# Fitting a helical minibinder to a fasciclin domain

How does a small helical protein hold on to a surface that is partly greasy and partly polar? Our target, a bacterial fasciclin domain-containing protein, poses that problem at a site where helices, strands and loops meet. Nonpolar side chains lie beside lysines, hydroxyl groups and loop backbone, and any polar group that a binder shields from water needs a new partner.

Here is the target: MTDIIDTTIQAGSLNTLVTAIETASLVNILKGTGPFTLFAPTDDAFGKLPKGVVNELLKDISKLKKILAYHVLTGKVMAAAITKMKTIKTVESSKIKINVPTDTKNIKVNDSIVTTFDVAADNGVIHIIDTVLTPASILL

And here is our starting binder, 70 residues long: SEEAEAEALASLFRLVVAIDDNTTPAEARAFFRRQLDELERAGMHEMARRMRAFERRFMRDFERKARRRQ

Co-folded model of the target and the binder:
């Protein structure tokens, strides 16, 4: 069985995200039956944050949990469904905005580009993104 | 319904987010019991079964971590 956590680890470019999930004690829920949708920022996406921000985030578990929950949807929300939506409510409770540009190749969730859609996992789906999503209530 | 199941899963996730180092094992079990009772009253027996299975795994890990903090 290859769940969302195993799939995230196997991608090889999502290591900061894996560390964040472990640090926030969210591994067990994400290995559950689901289904879940995970917007997964790459290591490069975390690298776009100002220097020291990632380390400070890993020390502030309450904030880290809220940010990570903002990357999770309940349900298996595939790319085809995403392109038909204007907003999607996250587990954190606030919404992400969907922008489908005219060329349809740089679909955005908030200001983040989805670089890889529909990475299959047994308990859901992963969409790889190029920046970290931040709910409006949190400033990084 | 499909919507009710999605909301139940979101509520479980938020419960897990709320459990922290200040939460005792007894308090954590009480949070799970309240959600399980709501699912059973709503007739969502399969979702309740899934949540009970998750609770067992979660509490094993949570109690192990709580002992290490002492």
């Amino acid at each position: 069985m290859t769940d969302i956590i195993d799939t995230t680890i196997q991608a090889g470019s999502l290591n900061t995200l894996v560390t964040a999930i472990e640090t926030a004690s969210l591994v067990n829920i994400l290995k559950g039956t689901g289904p879940f949708t995970l917007f997964a920022p790459t290591d490069d996406a975390f690298g776009k944050l100002p220097k020291g921000v990632v380390n400070e985030l890993l020390k502030d578990i309450s904030k880290l949990k809220k940010i990570l929950a903002y990357h999770v949807l309940t349900g298996k929300v595939m790319a085809a469904a995403i392109t038909k939506m204007k907003t999607i409510k996250t587990v954190e409770s606030s919404k992400i905005k969907i922008n489908v540009p005219t060329d349809t190749k740089n679909i955005k969730v908030n200001d983040s580009i989805v670089t890889t859609f529909d990475v299959a996992a047994d308990n859901g789906v992963i969409h790889i993104i190029d920046t970290v999503l931040t709910p409006a209530s949190i400033l990084l | 319904s499909e919507e009710a199941e999605a909301e139940a899963l979101a509520s479980l996730f938020r419960l897990v987010v709320a459990i922290d180092d200040n939460t005792t094992p007894a308090e954590a079990r009480a949070f799970f019991r309240r959600q399980l009772d709501e699912l059973e009253r709503a007739g969502m027996h399969e979702m309740a079964r899934r949540m009970r299975a998750f609770e067992r795994r979660f509490m094993r890990d949570f109690e192990r971590k709580a002992r290490r903090r002492q």

All the structures are computed rather than measured, so take every effect on binding as a prediction. The binder faces the target with its first and third helices, and each candidate is made from the best design so far.

## 1. Leucine 9 to glutamate, aspartate 61 to proline

If we change leucine 9 to glutamate and aspartate 61 to proline, the predicted verdict for binding is severe impairment. In the starting design, Leu9 of helix 1 rests against the target's Gly34, Phe36 and Thr74, while Asp61 of helix 3 grazes its Asn28. The candidate has no reliable placement on the target. A buried charge or a proline-bent helix could each be responsible, and we keep neither mutation.

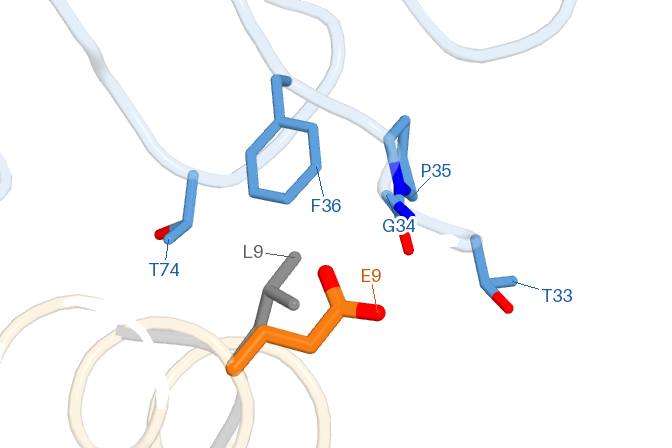
Leucine 9 to glutamate, with the old side chain gray, the new one orange, and target residues including Gly34, Phe36 and Thr74 blue. In every panel, a dashed line is a polar contact in that particular model; the text follows the consensus of the predictions, so the two can differ.

## 2. Valine 17 to leucine

Here we examine valine 17 to leucine, and predicted binding is enhanced. At the end of helix 1, valine leans on the target's Lys65 and hydrogen-bonds to it through the binder's backbone. Leucine keeps both contacts and also reaches the target's Leu26, so its extra carbon probably buries more nonpolar surface. This becomes the best design so far.

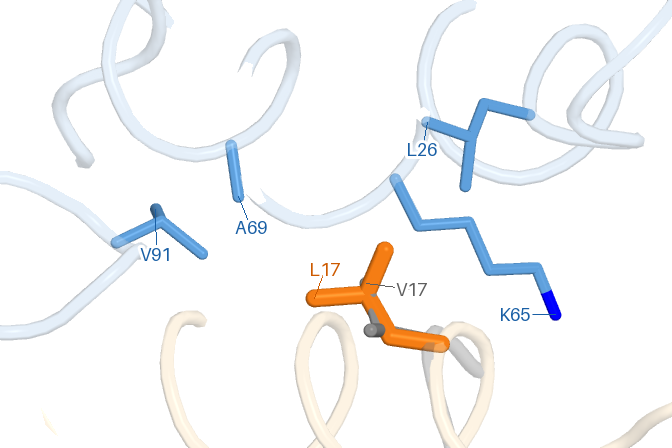
Valine 17 to leucine, with the target's Leu26, Lys65, Ala69 and Val91.

## 3. Phenylalanine 54 to methionine

Carrying phenylalanine 54 to methionine, the binder is expected to attach less firmly. The ring on helix 3 covers the target's Asn28 and Ile29, whereas methionine meets only Ile29. Two hydrogen bonds also disappear, from binder Arg50 to the target's Gly34 backbone and from binder Asp61 to Asn28. The broad, rigid ring may steady this helix, and we retain it.

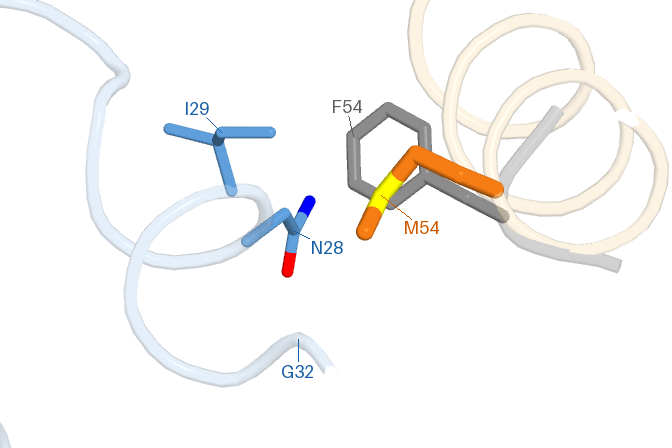
Phenylalanine 54 to methionine, with the target's Asn28, Ile29 and Gly32.

## 4. Aspartate 20 to leucine

If aspartate 20 to leucine is introduced, the computed verdict is a large loss of binding. Asp20, in the loop after helix 1, only brushes the target's Lys65, yet the mutant finds no dependable binding position. So faint a contact doesn't explain the result. Perhaps aspartate shapes the loop or complements the lysine's charge.

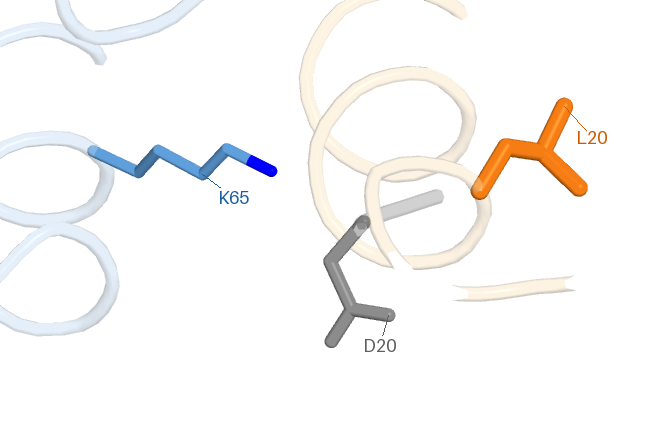
Aspartate 20 to leucine, overlaid on the earlier design's pose, with the target's Lys65.

## 5. Phenylalanine 13 to glycine, leucine 17 to tyrosine

Now we examine phenylalanine 13 to glycine with leucine 17 to tyrosine. Modelled binding is greatly diminished. The binder's Phe13 normally nestles among the target's Leu26, Ile29, Leu30, Phe36, Val72 and Val91. Glycine would leave that hydrophobic pocket empty, and tyrosine may be too large beside Leu26 and Lys65. With two mutations and no credible complex, we cannot divide the blame.

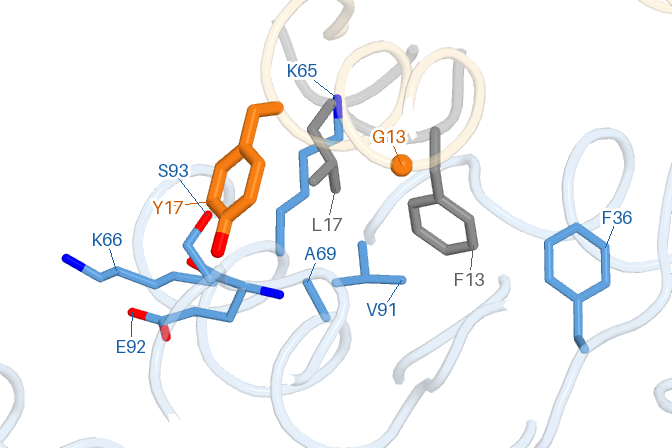
Phenylalanine 13 to glycine and leucine 17 to tyrosine, with target residues including Phe36, Lys65, Ala69 and Val91.

## 6. Valine 16 to phenylalanine

With valine 16 changed to phenylalanine, the binder is predicted to hold far less firmly. Val16 on helix 1 sits against the target's Ile29, and with a ring there, no convincing complex forms. The likely reason is crowding, since even a hydrophobic side chain has to fit.

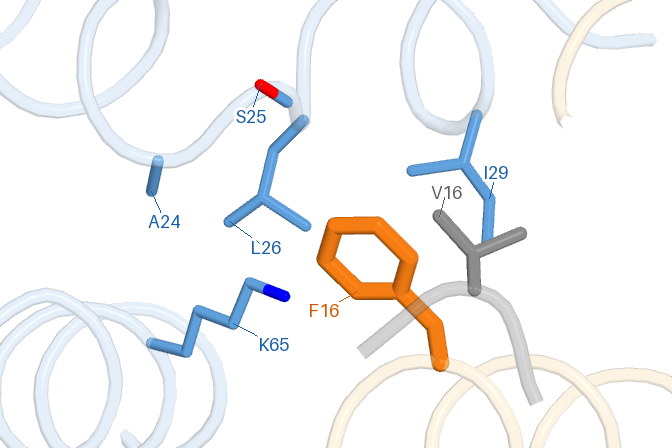
Valine 16 to phenylalanine, with target residues including Ser25, Leu26 and Ile29.

## 7. Arginine 14 to isoleucine

If we change arginine 14 to isoleucine, the prediction is impaired binding. Arg14 reaches from helix 1 to hydrogen-bond with the backbone of the target's Val91. Isoleucine's side chain cannot make that bond and hardly reaches Val91, and the bond from binder Arg50 to target Gly34 also goes. This edge of the site seems to suit a long hydrogen-bond donor.

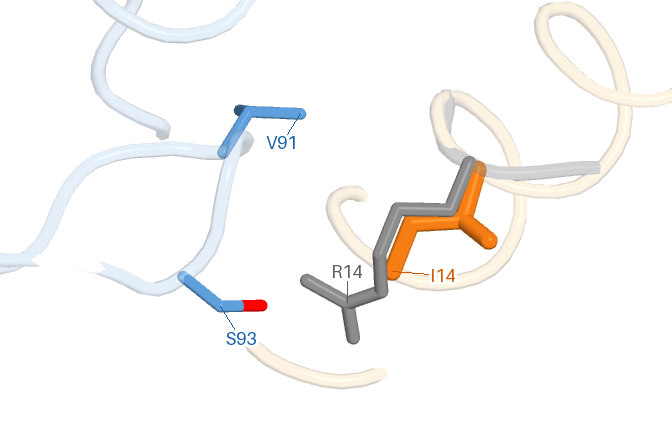
Arginine 14 to isoleucine, with the target's Val91 and Ser93.

## 8. Arginine 14 to tyrosine, aspartate 61 to glutamine

Here we consider arginine 14 to tyrosine with aspartate 61 to glutamine. Predicted binding falls sharply. The original residues hydrogen-bond to the target's Val91 backbone and Asn28, respectively. Disturbing polar links on two helices at once may be costly, but the candidate's placement is too uncertain to tell us what either replacement does.

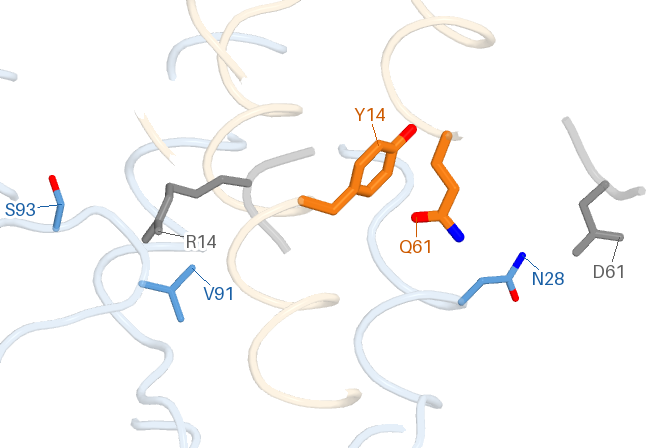
Arginine 14 to tyrosine and aspartate 61 to glutamine, with the target's Asn28, Val91 and Ser93.

## 9. Leucine 9 to glycine, alanine 66 to valine

Carrying leucine 9 to glycine and alanine 66 to valine, the binder is expected to attach much more weakly. Glycine gives up the target's Gly34 and Phe36 and only skims Thr74, while binder residues Ala6, Arg14 and Arg50 lose hydrogen bonds. New contacts, from binder Leu17 to target Ala69 and from the binder's own Lys65 to target Ser25, don't compensate. Position 66 on helix 3 has no lasting target contact either way, so we suspect the glycine.

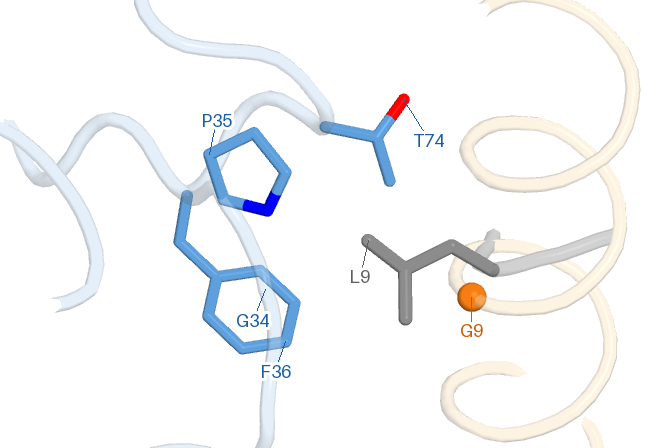
Leucine 9 to glycine, with the target's Gly34, Pro35, Phe36 and Thr74.

## 10. Alanine 6 to isoleucine, leucine 17 to alanine

If alanine 6 to isoleucine and leucine 17 to alanine are introduced, the computed verdict is impairment. Early in helix 1, Ile6 keeps alanine's backbone hydrogen bond to the target's Thr74 and adds packing there. Ala17 keeps its backbone bond too, but loses packing against the target's Leu26 and Lys65. That loss may outweigh any gain, although the pair cannot tell us what isoleucine does alone.

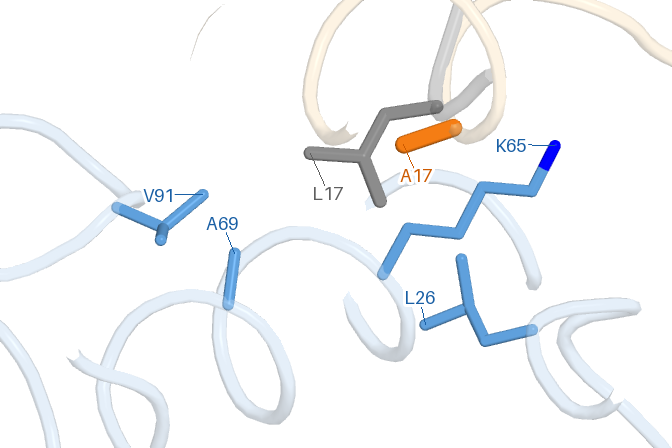
Leucine 17 to alanine, with the target's Leu26, Lys65, Ala69 and Val91.

## 11. Leucine 9 to lysine, arginine 50 to tyrosine

Next we examine leucine 9 to lysine with arginine 50 to tyrosine. Modelled binding is strongly diminished. Lys9 touches the target's Gly34 and hydrogen-bonds to its backbone, but abandons Phe36 and Thr74. On helix 3, Tyr50 stays against the target's Thr33 and bonds to that backbone in place of Gly34's. A polar bond is probably poor payment for leucine's packing, though tyrosine may share the blame.

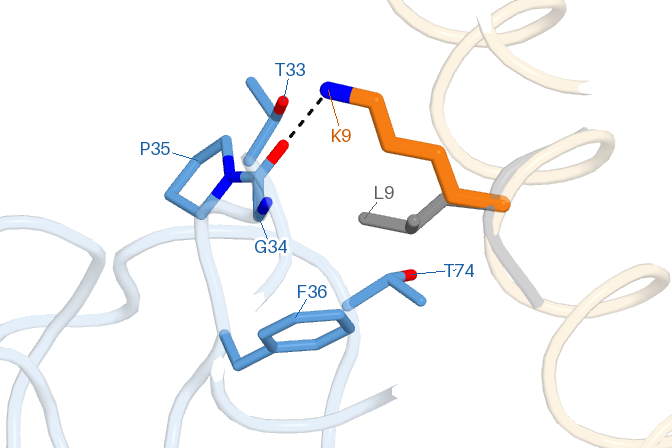
Leucine 9 to lysine, with target residues including Thr33, Gly34, Phe36 and Thr74.

## 12. Leucine 9 to glycine

Carrying leucine 9 to glycine alone, the binder is predicted to attach far less firmly. Packing against the target's Gly34, Phe36 and Thr74 dwindles to a faint touch on Thr74, and binder Arg14 and Arg50 lose their bonds to the target's backbone. So glycine is enough to do the damage without Val66, presumably by leaving a gap and loosening the helix.

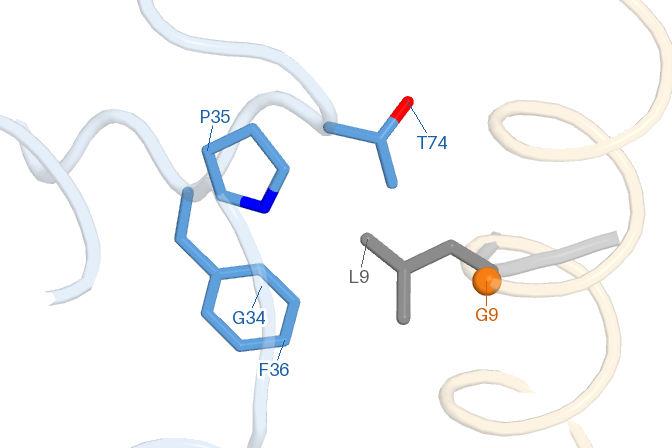
Leucine 9 to glycine, beside the target's Gly34, Pro35, Phe36 and Thr74.

## 13. Leucine 17 to alanine

If we change only leucine 17 to alanine, the prediction is weaker binding. Alanine here still touches the target's Lys65 and keeps the backbone hydrogen bond, but falls short of Leu26. Elsewhere, binder Phe13 gains target Ala69, and binder Ala6 loses its bond to target Thr74. Leucine has now beaten both alanine and valine, which suggests that reaching Leu26 matters.

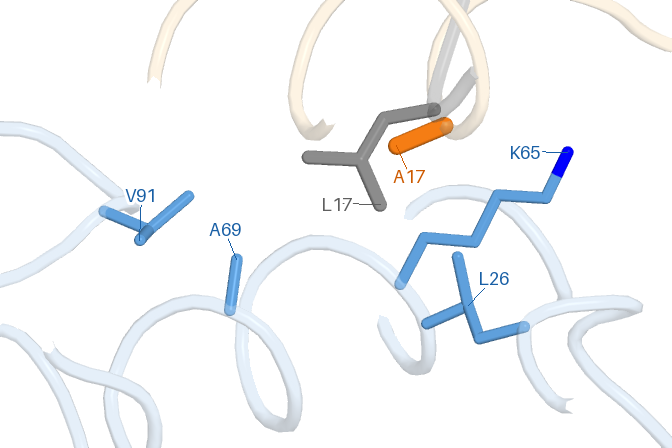
Leucine 17 to alanine, beside the target's Leu26, Lys65, Ala69 and Val91.

## 14. Alanine 6 to leucine

Here we examine alanine 6 to leucine, and computed binding is enhanced. Leucine preserves the backbone hydrogen bond to the target's Thr74 and lays its side chain across Pro35, Thr74 and Gly75. The wider footprint apparently outweighs a lost hydrogen bond between binder Asp61 and target Asn28. Leu6 joins Leu17 in the best design so far.

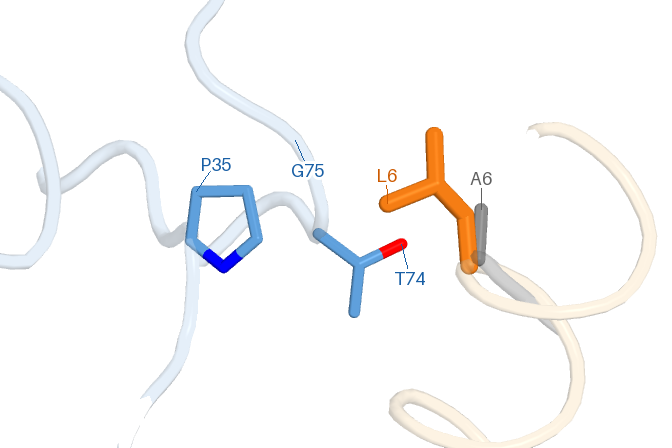
Alanine 6 to leucine, with the target's Pro35, Thr74 and Gly75.

## 15. Leucine 9 to glycine alongside Leu6

With leucine 9 changed to glycine, this updated binder is expected to hold much less firmly. Leu9 had covered the target's Gly34, Pro35, Phe36 and Thr74, while glycine scarcely meets Thr74. The binder's Leu6 also slips off the target's Gly75. Added packing one helical turn away evidently cannot replace Leu9.

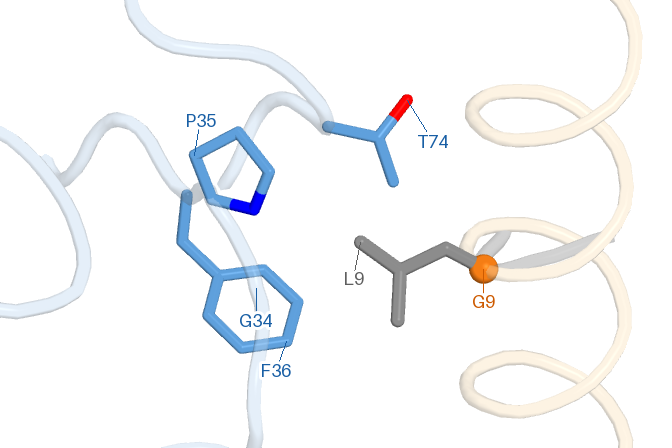
Leucine 9 to glycine, near the target's Gly34, Pro35, Phe36 and Thr74.

## 16. Glutamine 35 to phenylalanine, methionine 51 to valine

If glutamine 35 to phenylalanine and methionine 51 to valine are introduced, the predicted verdict is improvement. These positions, on helices 2 and 3, make no persistent contact with the target before or after, so the interface offers no explanation. The binder's own helices may fit together better, but we can't credit either mutation separately. Both are carried forward.

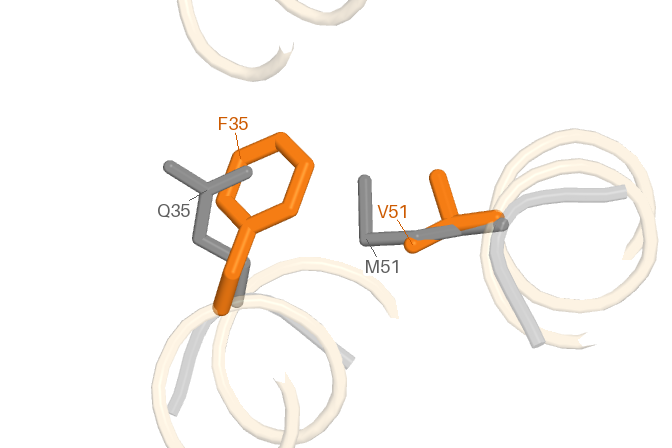
Glutamine 35 to phenylalanine and methionine 51 to valine, with no target residue close enough to draw.

## 17. Leucine 12 to glutamine, phenylalanine 58 to glutamine

Here we consider leucine 12 to glutamine with phenylalanine 58 to glutamine. Predicted binding is greatly diminished. Leu12 on helix 1 had pressed against the target's Ile29, and Phe58 on helix 3 had lightly touched its Asn28. No trustworthy complex emerges with the glutamines. Polar amides could weaken the cover over Ile29, the binder's own packing, or both, and we keep neither.

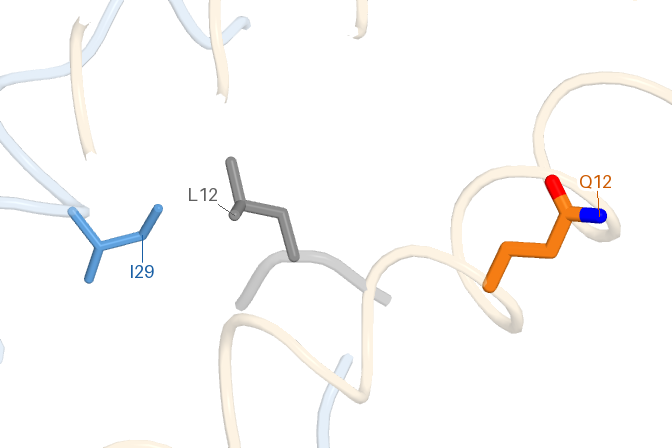
Leucine 12 to glutamine, overlaid on the earlier design's pose, with the target's Ile29.

## What this target wants

The best design overall is candidate 16, which carries Leu6, Leu17, Phe35 and Val51. Its modelled interface is confident, and it is predicted to bind far better than the start.

Here is its sequence: SEEAELEALASLFRLVLAIDDNTTPAEARAFFRRFLDELERAGMHEMARRVRAFERRFMRDFERKARRRQ

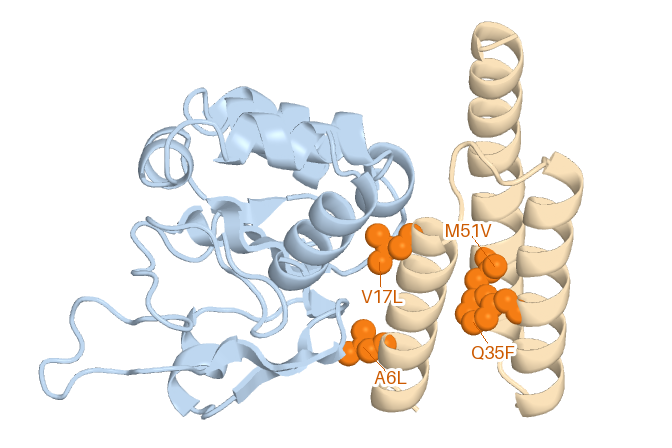
The whole final complex, with the target pale blue, the binder pale orange, and side chains that differ from the start as orange spheres.

The predictions favor a well-fitted hydrophobic face on helix 1. The binder's Phe13 fills the central pocket, Leu9 covers the target's Phe36, and Leu12 and a compact Val16 meet the target's Ile29. Leucines at binder positions 6 and 17 extend that face toward the target's Pro35 and Leu26. The case for Phe13 and Leu12 is less direct, since neither is mutated alone.

Around that face, the predictions favor keeping the binder's Arg14 for its hydrogen bond to the target's backbone, Phe54 for its aromatic packing, and Asp20 in the loop. Away from the interface, they prefer Phe35 and Val51 as a pair. They argue against glycine, and probably charge, at position 9, against a bulky ring at 16 or a short side chain at 17, and against making positions 14 or 20 greasy.